# Tuning a minibinder against a DUF19 domain-containing protein

The target is a DUF19 domain-containing protein from Araneoidea.

Target sequence: MSQSTPQTQLVTMTKDELIEIVNCIAQSKNQKMCDRFKACDMMMPEQVRMAQVKCEQTITPNQKGQCNENERLYPSNEVISQIFDCITGNTIKLNAEENKKMVEFETCVRSLYVGNCKLPVLAKQ

Starting binder: SEAEEALRRRIERFYRRLRRVARFFMDEEPSESYDDDERKLLLKAVPAFFKIVKYGPRMPPEELRRLERELEGLISRLEERMRRQ

This is the structural model for those sequences.
């Protein structure tokens, strides 16, 4: 039986925006930046963090959290998307306190993005 | 359009300034929470910046002006704190 429309855990950003941010971090070849991203993950409410651990173990069991010349934090945007959908499917509606923690997480990763990535919206095409 | 280019230039100026303060306060010893004053300012400035980037072209002009003033104030406070370090 399929679920009803799933609710996203994100509050201030879209899935596509999160994938863009995570992809920039994952391909940075900068272990310190990737470690900072994992530190941002710790800001998320326990429900979401537990879902993340489960989903990552299922979808990318062999990933070691490395960001260097030979390895990305996540191998592709497809994998990032699959993990996101898995987390969404394994979390229930967030309460007000949990939403506040998600906003802090979203600000944390956006701060990393601003400091280290190009804003594609401002790129002239 | 002329209006779109003007907004893009203002966004680019905000971006360069915000990038600098974000790197300064987040780079050395990242916190897993936003307890200190500078990170609390980032907690307000970063969402305001992204709202302007994503919605600025279609936002009512008075709302856009208010957000830009708010962002300017937050960035200026962060820049002052950076200079005092």
């Amino acid at each position: 039986m399929s679920q009803s429309t799933p609710q996203t855990q994100l509050v201030t950003m879209t899935k596509d925006e999160l994938i863009e941010i995570v992809n920039c971090i994952a391909q940075s070849k900068n272990q310190k930046m990737c470690d900072r991203f994992k530190a941002c993950d710790m800001m998320m409410p326990e429900q979401v963090r537990m879902a993340q651990v489960k989903c990552e173990q299922t979808i990318t069991p062999n990933q070691k959290g490395q960001c260097n010349e030979n390895e990305r934090l996540y191998p592709s945007n497809e994998v990032i998307s699959q993990i996101f959908d898995c987390i969404t499917g394994n979390t229930i509606k967030l309460n007000a306190e949990e939403n506040k923690k998600m906003v802090e997480f979203e600000t944390c990763v956006r701060s990393l993005y601003v400091g280290n990535c190009k804003l594609p919206v401002l790129a002239k095409q | 359009s002329e209006a779109e280019e003007a907004l893009r230039r203002r966004i680019e100026r905000f971006y360069r300034r915000l990038r600098r303060v974000a790197r300064f306060f987040m780079d050395e010893e990242p916190s897993e929470s936003y307890d200190d004053d500078e990170r609390k300012l980032l907690l307000k400035a970063v969402p305001a910046f992204f709202k302007i980037v994503k919605y600025g072209p279609r936002m009512p002009p008075e709302e856009l002006r208010r957000l830009e003033r708010e962002l300017e104030g937050l960035i200026s406070r962060l820049e002052e704190r950076m200079r005092r370090q």

Every structure and every effect on binding described here is a computed prediction, not a measurement.

## Round 1: Tyr34Glu

The binder's Tyr34, in a loop, rests against the target's Met43, Thr107 and Cys108 and hydrogen-bonds to the Cys108 backbone. The Tyr34Glu variant is predicted to bind about as tightly as the starting design, which remains the baseline.

Glutamate makes no lasting contact, and a few interactions shift elsewhere. The tyrosine looks well connected but appears dispensable.

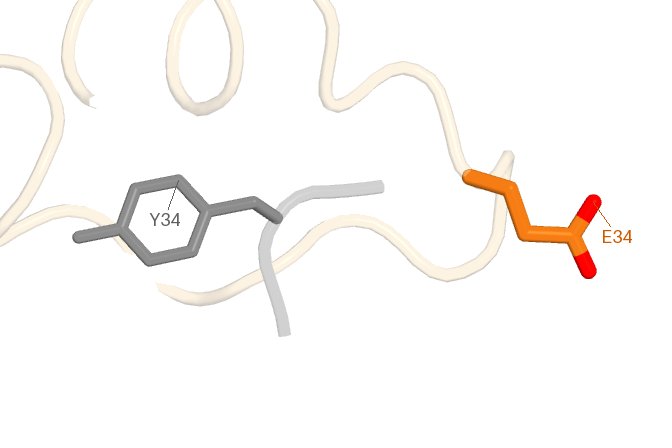
Tyr34Glu, with the old binder overlaid on the new pose and no target residue near enough to draw; close-ups show old side chains in gray, new ones in orange and target residues in blue. Dashes in these pictures mark polar contacts in a single prediction; the description keeps to bonds found in a majority of the models.

## Round 2: Ser31Ala

Ser31, in the same loop, only grazes the target's Met43. The Ser31Ala variant is expected to bind about as well, so the baseline stands.

Alanine has no stable partner. The binder's Lys54 also loses its salt bridge to the target's Glu17, suggesting that this pairing is not essential.

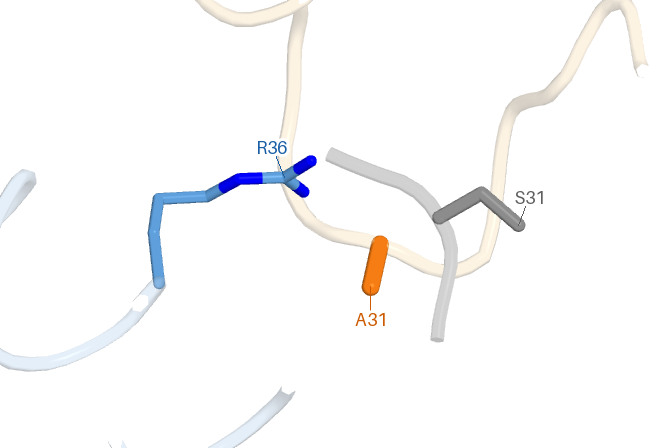
Ser31Ala, with the old binder overlaid on the new pose, and the target's Arg36.

## Round 3: Tyr15Phe

Tyr15, in the binder's first helix, lies against the target's Val114 and Leu119 and hydrogen-bonds to the Cys117 backbone. The prediction for Tyr15Phe is an affinity gain, and it becomes the baseline.

Phenylalanine gives up the hydrogen bond but meets the target's Val114, Lys118, Leu119 and Pro120, while the binder's Phe50 now reaches Pro120. Removing the hydroxyl probably lets the ring settle better into this largely nonpolar patch.

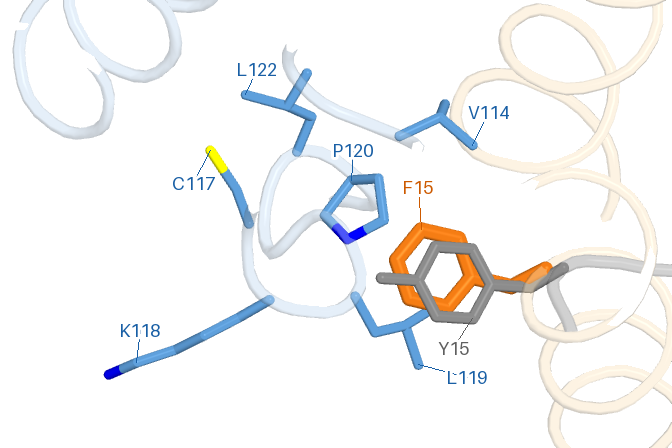
Tyr15Phe with the target's Val114, Cys117, Lys118, Leu119, Pro120 and Leu122.

## Round 4: Arg19Ile

One helical turn along, Arg19 hydrogen-bonds to the backbone of the target's Val114 and Cys117 and leans on Val114 and Gly115. With Arg19Ile, predicted affinity falls far below the baseline, and the mutation is dropped.

This variant cannot be placed reliably on the target, so its contacts are unknown. Isoleucine's side chain cannot donate hydrogen bonds, which plausibly leaves the target's backbone carbonyls without a partner.

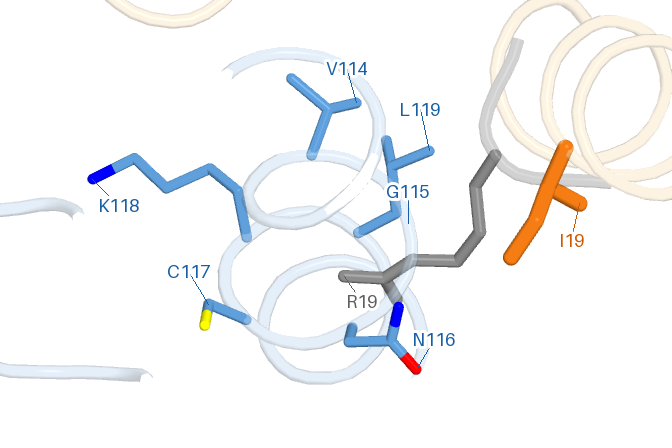
Arg19Ile with the target's Val114, Gly115, Asn116, Cys117, Lys118 and Leu119.

## Round 5: Phe50Tyr

Phe50, in the binder's second helix, sits against the target's Arg110, Val114 and Pro120. Phe50Tyr gives a better predicted binder and joins the baseline.

Tyrosine keeps the same partners. Elsewhere, the binder's Phe49 picks up the target's Val114, and Arg19 picks up Asn116. The hydroxyl may suit the polar surroundings of Arg110, but it shows no hydrogen bond, so the contacts only partly explain the gain.

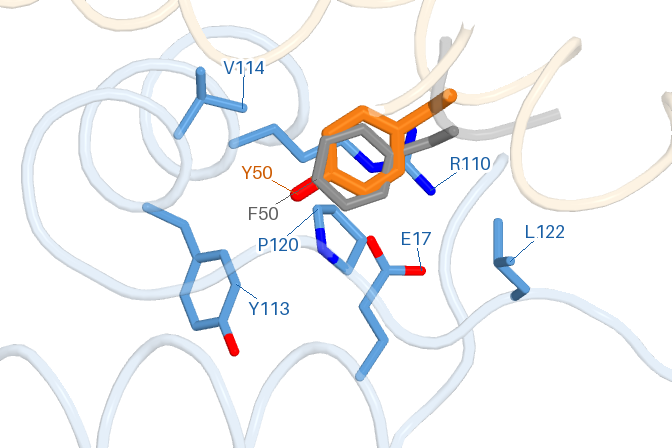
Phe50Tyr with the target's Glu17, Arg110, Tyr113, Val114, Pro120 and Leu122.

## Round 6: Pro47Ala

Pro47, also in the second helix, presses on the target's Thr107. The Pro47Ala variant is predicted to bind more tightly than the baseline, and it is carried forward.

Alanine only brushes Thr107, while the backbone of the binder's Glu28 gains a hydrogen bond to the target's Arg36. Proline interrupts a helix's backbone hydrogen bonding and alanine favors helices, so the benefit may come from a more regular helix.

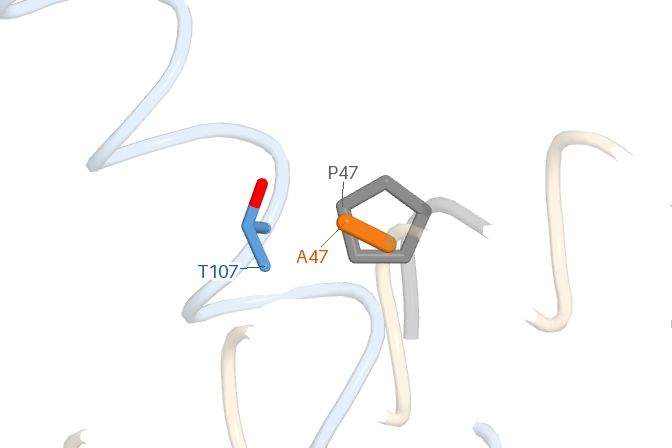
Pro47Ala with the target's Thr107.

## Round 7: Val46Asn

Next door, the binder's Val46 nestles against the target's Thr107, Arg110 and Ser111. The Val46Asn variant is expected to bind much worse and is set aside.

Asparagine touches Ser111 and hydrogen-bonds to it, but loses Thr107 and Arg110. The new bond apparently cannot make up for valine's close fit.

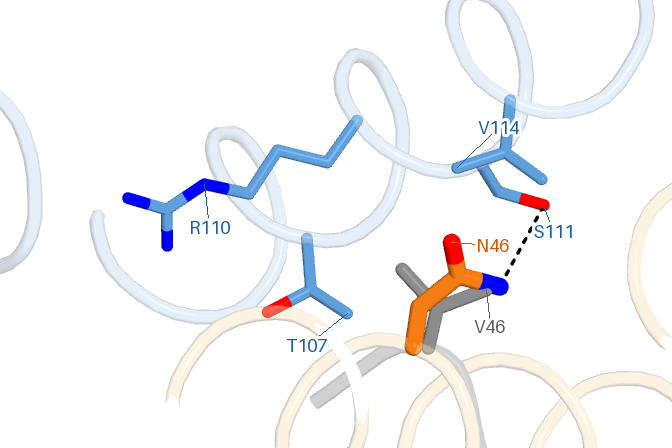
Val46Asn with the target's Thr107, Arg110, Ser111 and Val114.

## Round 8: Tyr34Trp

In the current baseline, the binder's Tyr34 no longer holds any consistent contact with the target. Tyr34Trp is predicted to leave affinity about where it was, and is not kept.

Tryptophan finds no partner either, although the binder's Met26 gains contact with the target's Gly115. A larger ring seems to offer little here.

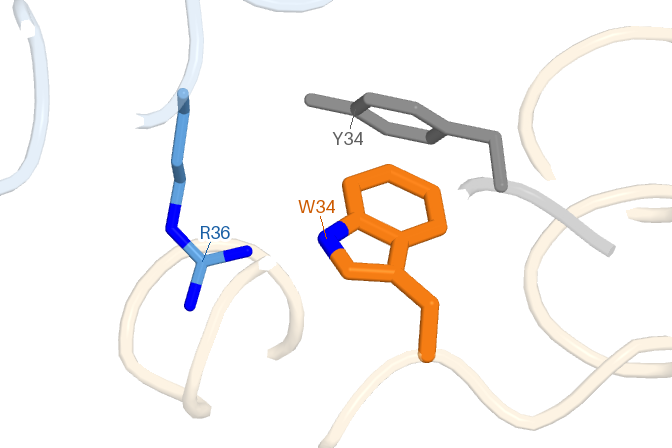
Tyr34Trp, with the old binder overlaid on the new pose, and the target's Arg36.

## Round 9: Met26Leu

Met26, in the binder's first helix, touches the target's Leu112 and hydrogen-bonds through its own backbone to Arg36. Met26Leu retains the baseline's computed affinity, so methionine stays.

Leucine preserves both interactions and also rests on Arg36. The backbone bond needs no particular side chain, and either hydrophobic residue seems adequate beside Leu112.

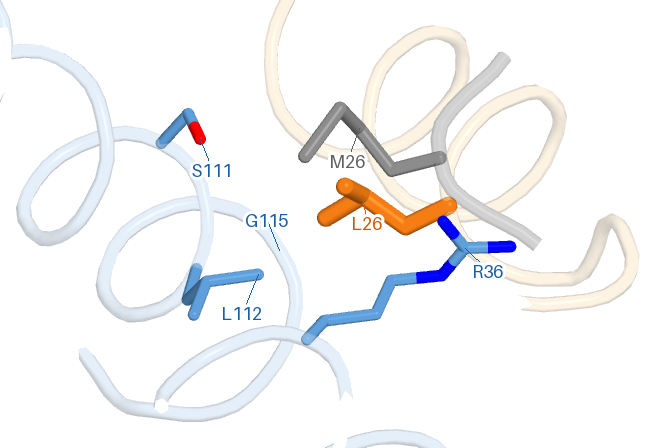
Met26Leu with the target's Arg36, Ser111, Leu112 and Gly115.

## Round 10: Arg19Gln

The binder's Arg19 now contacts the target's Val114, Gly115 and Asn116, and still hydrogen-bonds to the Val114 and Cys117 backbone. Arg19Gln brings no real change in predicted binding, and arginine remains.

Glutamine's packing shrinks to Gly115, yet its amide preserves the hydrogen bonds. Set beside the isoleucine result, this suggests that the position needs a hydrogen-bond donor more than a positive charge.

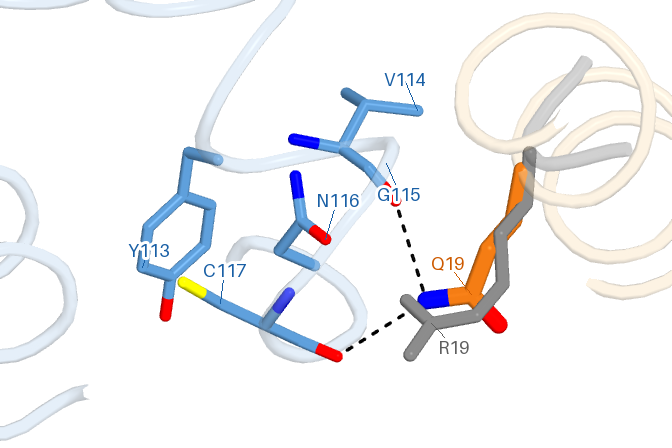
Arg19Gln with the target's Tyr113, Val114, Gly115, Asn116 and Cys117.

## Round 11: Glu29Asp

Glu29, in the binder's loop, makes only glancing contact with the target's Arg36. The Glu29Asp variant is expected to bind about as tightly as the baseline, which is unchanged.

The shorter aspartate has no persistent contact. Despite the opposite charges, the glutamate was probably getting little from Arg36.

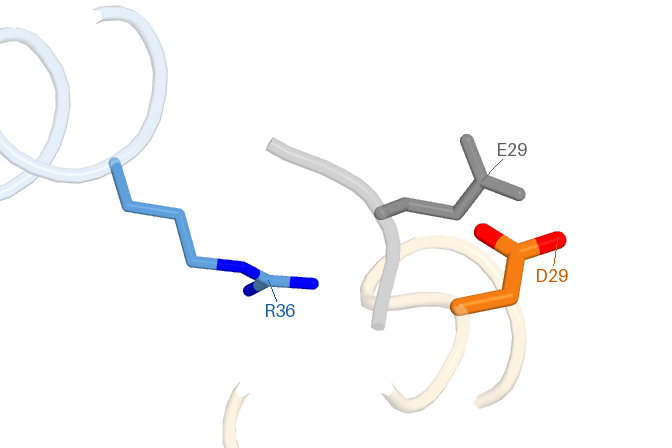
Glu29Asp with the target's Arg36.

## Round 12: Pro30Phe

The binder's Pro30 skims the target's Arg36 and Ala39. The Pro30Phe variant is modelled to bind about as well and is not adopted.

Phenylalanine does not settle on the target, and the backbone bond from the binder's Glu28 to Arg36 disappears. Its loss at no clear cost hints that this bond was not the main benefit of Pro47Ala.

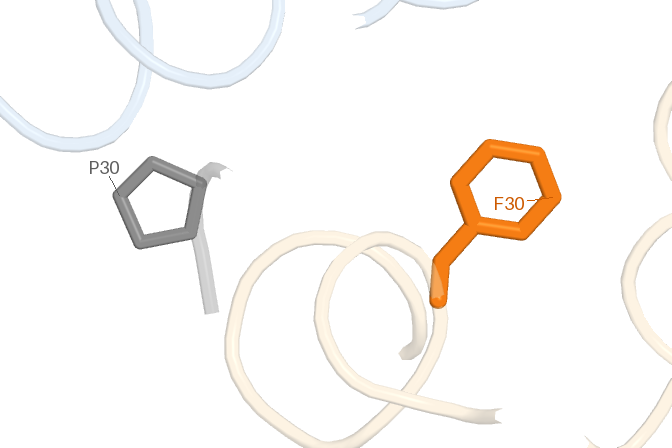
Pro30Phe, with the old binder overlaid on the new pose and no target residue near enough to draw.

## Round 13: Ser33Pro

Ser33, further along the binder's loop, has no regular partner on the target. Ser33Pro looks neutral for predicted affinity, so the baseline holds.

Proline also stays out of the interface. Any stiffening of the loop seems to matter little.

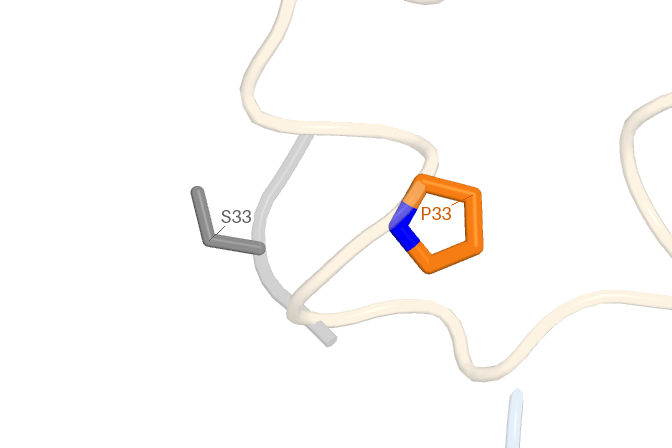
Ser33Pro, with the old binder overlaid on the new pose and no target residue near enough to draw.

## Round 14: Tyr50Glu

The ring of the binder's Tyr50 lies against the target's Arg110, Val114 and Pro120. Under Tyr50Glu, computed affinity drops sharply from the baseline, and tyrosine stays.

Glutamate holds none of these contacts, despite the positive charge on Arg110. The binder's Arg19 and Phe49 also lose their packing against Val114, and Val46 loses Thr107. The aromatic ring likely both covers nonpolar surface and helps seat its neighbors.

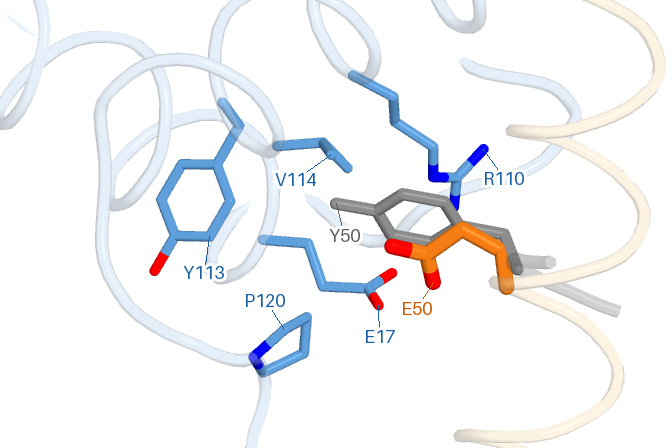
Tyr50Glu with the target's Glu17, Arg110, Tyr113, Val114 and Pro120.

## Round 15: Val46Leu

The binder's Val46 is still tucked against the target's Thr107, Arg110 and Ser111. Val46Leu makes a much worse predicted binder and is discarded.

Leucine keeps Thr107 and Ser111 but trades Arg110 for Val114, while the binder's Phe49 loses Val114. Since polar asparagine and nonpolar leucine both fare badly, the site probably depends on valine's compact, beta-branched shape.

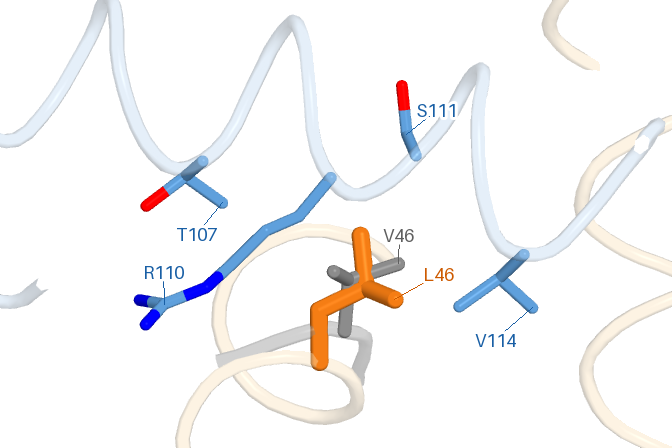
Val46Leu with the target's Thr107, Arg110, Ser111 and Val114.

## Round 16: Tyr34Glu

This mutation returns on the updated baseline, where the binder's Tyr34 has no firm hold on the target. The Tyr34Glu variant is predicted to bind about as tightly as that baseline, and tyrosine is retained.

Glutamate again forms no lasting contact. The position appears indifferent to the aromatic and acidic side chains tried.

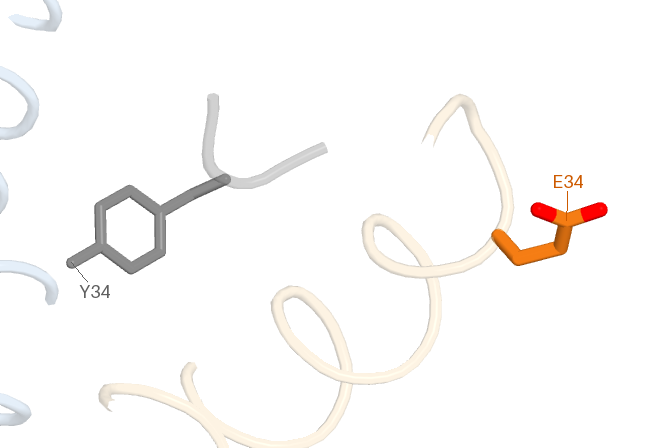
Tyr34Glu, with the old binder overlaid on the new pose and no target residue near enough to draw.

## Round 17: Phe15Leu

The binder's Phe15 spans the target's Val114, Lys118, Leu119 and Pro120. The Phe15Leu variant is predicted to bind worse, so phenylalanine stays.

Leucine reaches only Leu119. The binder's Arg19 also loses its packing against Val114, and Phe49 loses Pro120. A broad, flat ring probably covers this patch in a way the smaller leucine cannot.

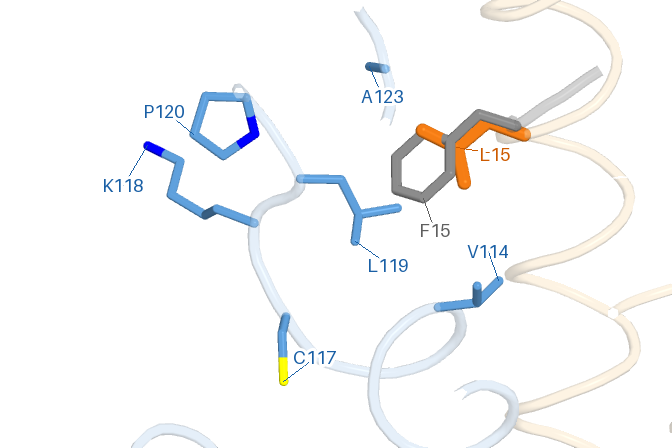
Phe15Leu with the target's Val114, Cys117, Lys118, Leu119, Pro120 and Ala123.

## What the target wants

The best design carries Tyr15Phe/Pro47Ala/Phe50Tyr. It is predicted to bind far better than the start, with a confidently modelled interface.

Final binder: SEAEEALRRRIERFFRRLRRVARFFMDEEPSESYDDDERKLLLKAVAAFYKIVKYGPRMPPEELRRLERELEGLISRLEERMRRQ

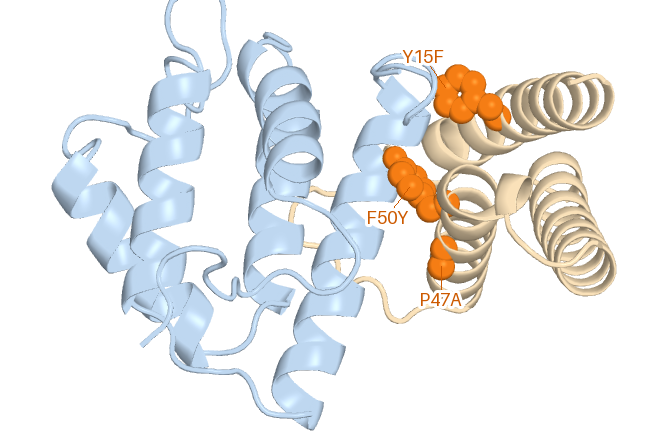
The final complex, with the target in pale blue, the binder in pale orange and the side chains that differ from the start as orange spheres.

The predictions favor a binder whose helices gather around the target's Val114 and the nearby Arg110 and Pro120. Binder positions 15 and 50 want aromatic rings: phenylalanine does best on the nonpolar patch at 15, and tyrosine beside the target's Arg110 at 50. The binder's Leu18 and Phe49 also touch Val114, though neither was varied.

Binder position 19 favors a donor, arginine or glutamine, for the backbone of the target's Val114 and Cys117. Position 46 prefers valine against the target's Thr107, Arg110 and Ser111, and position 47 prefers alanine to proline. Methionine and leucine both serve at 26, and the binder's loop tolerates every change tried at 29, 30, 31, 33 and 34 without gaining from any.

The predictions argue against replacing either ring with a smaller or acidic side chain, removing the donor at 19, or putting anything longer or more polar in place of the binder's Val46.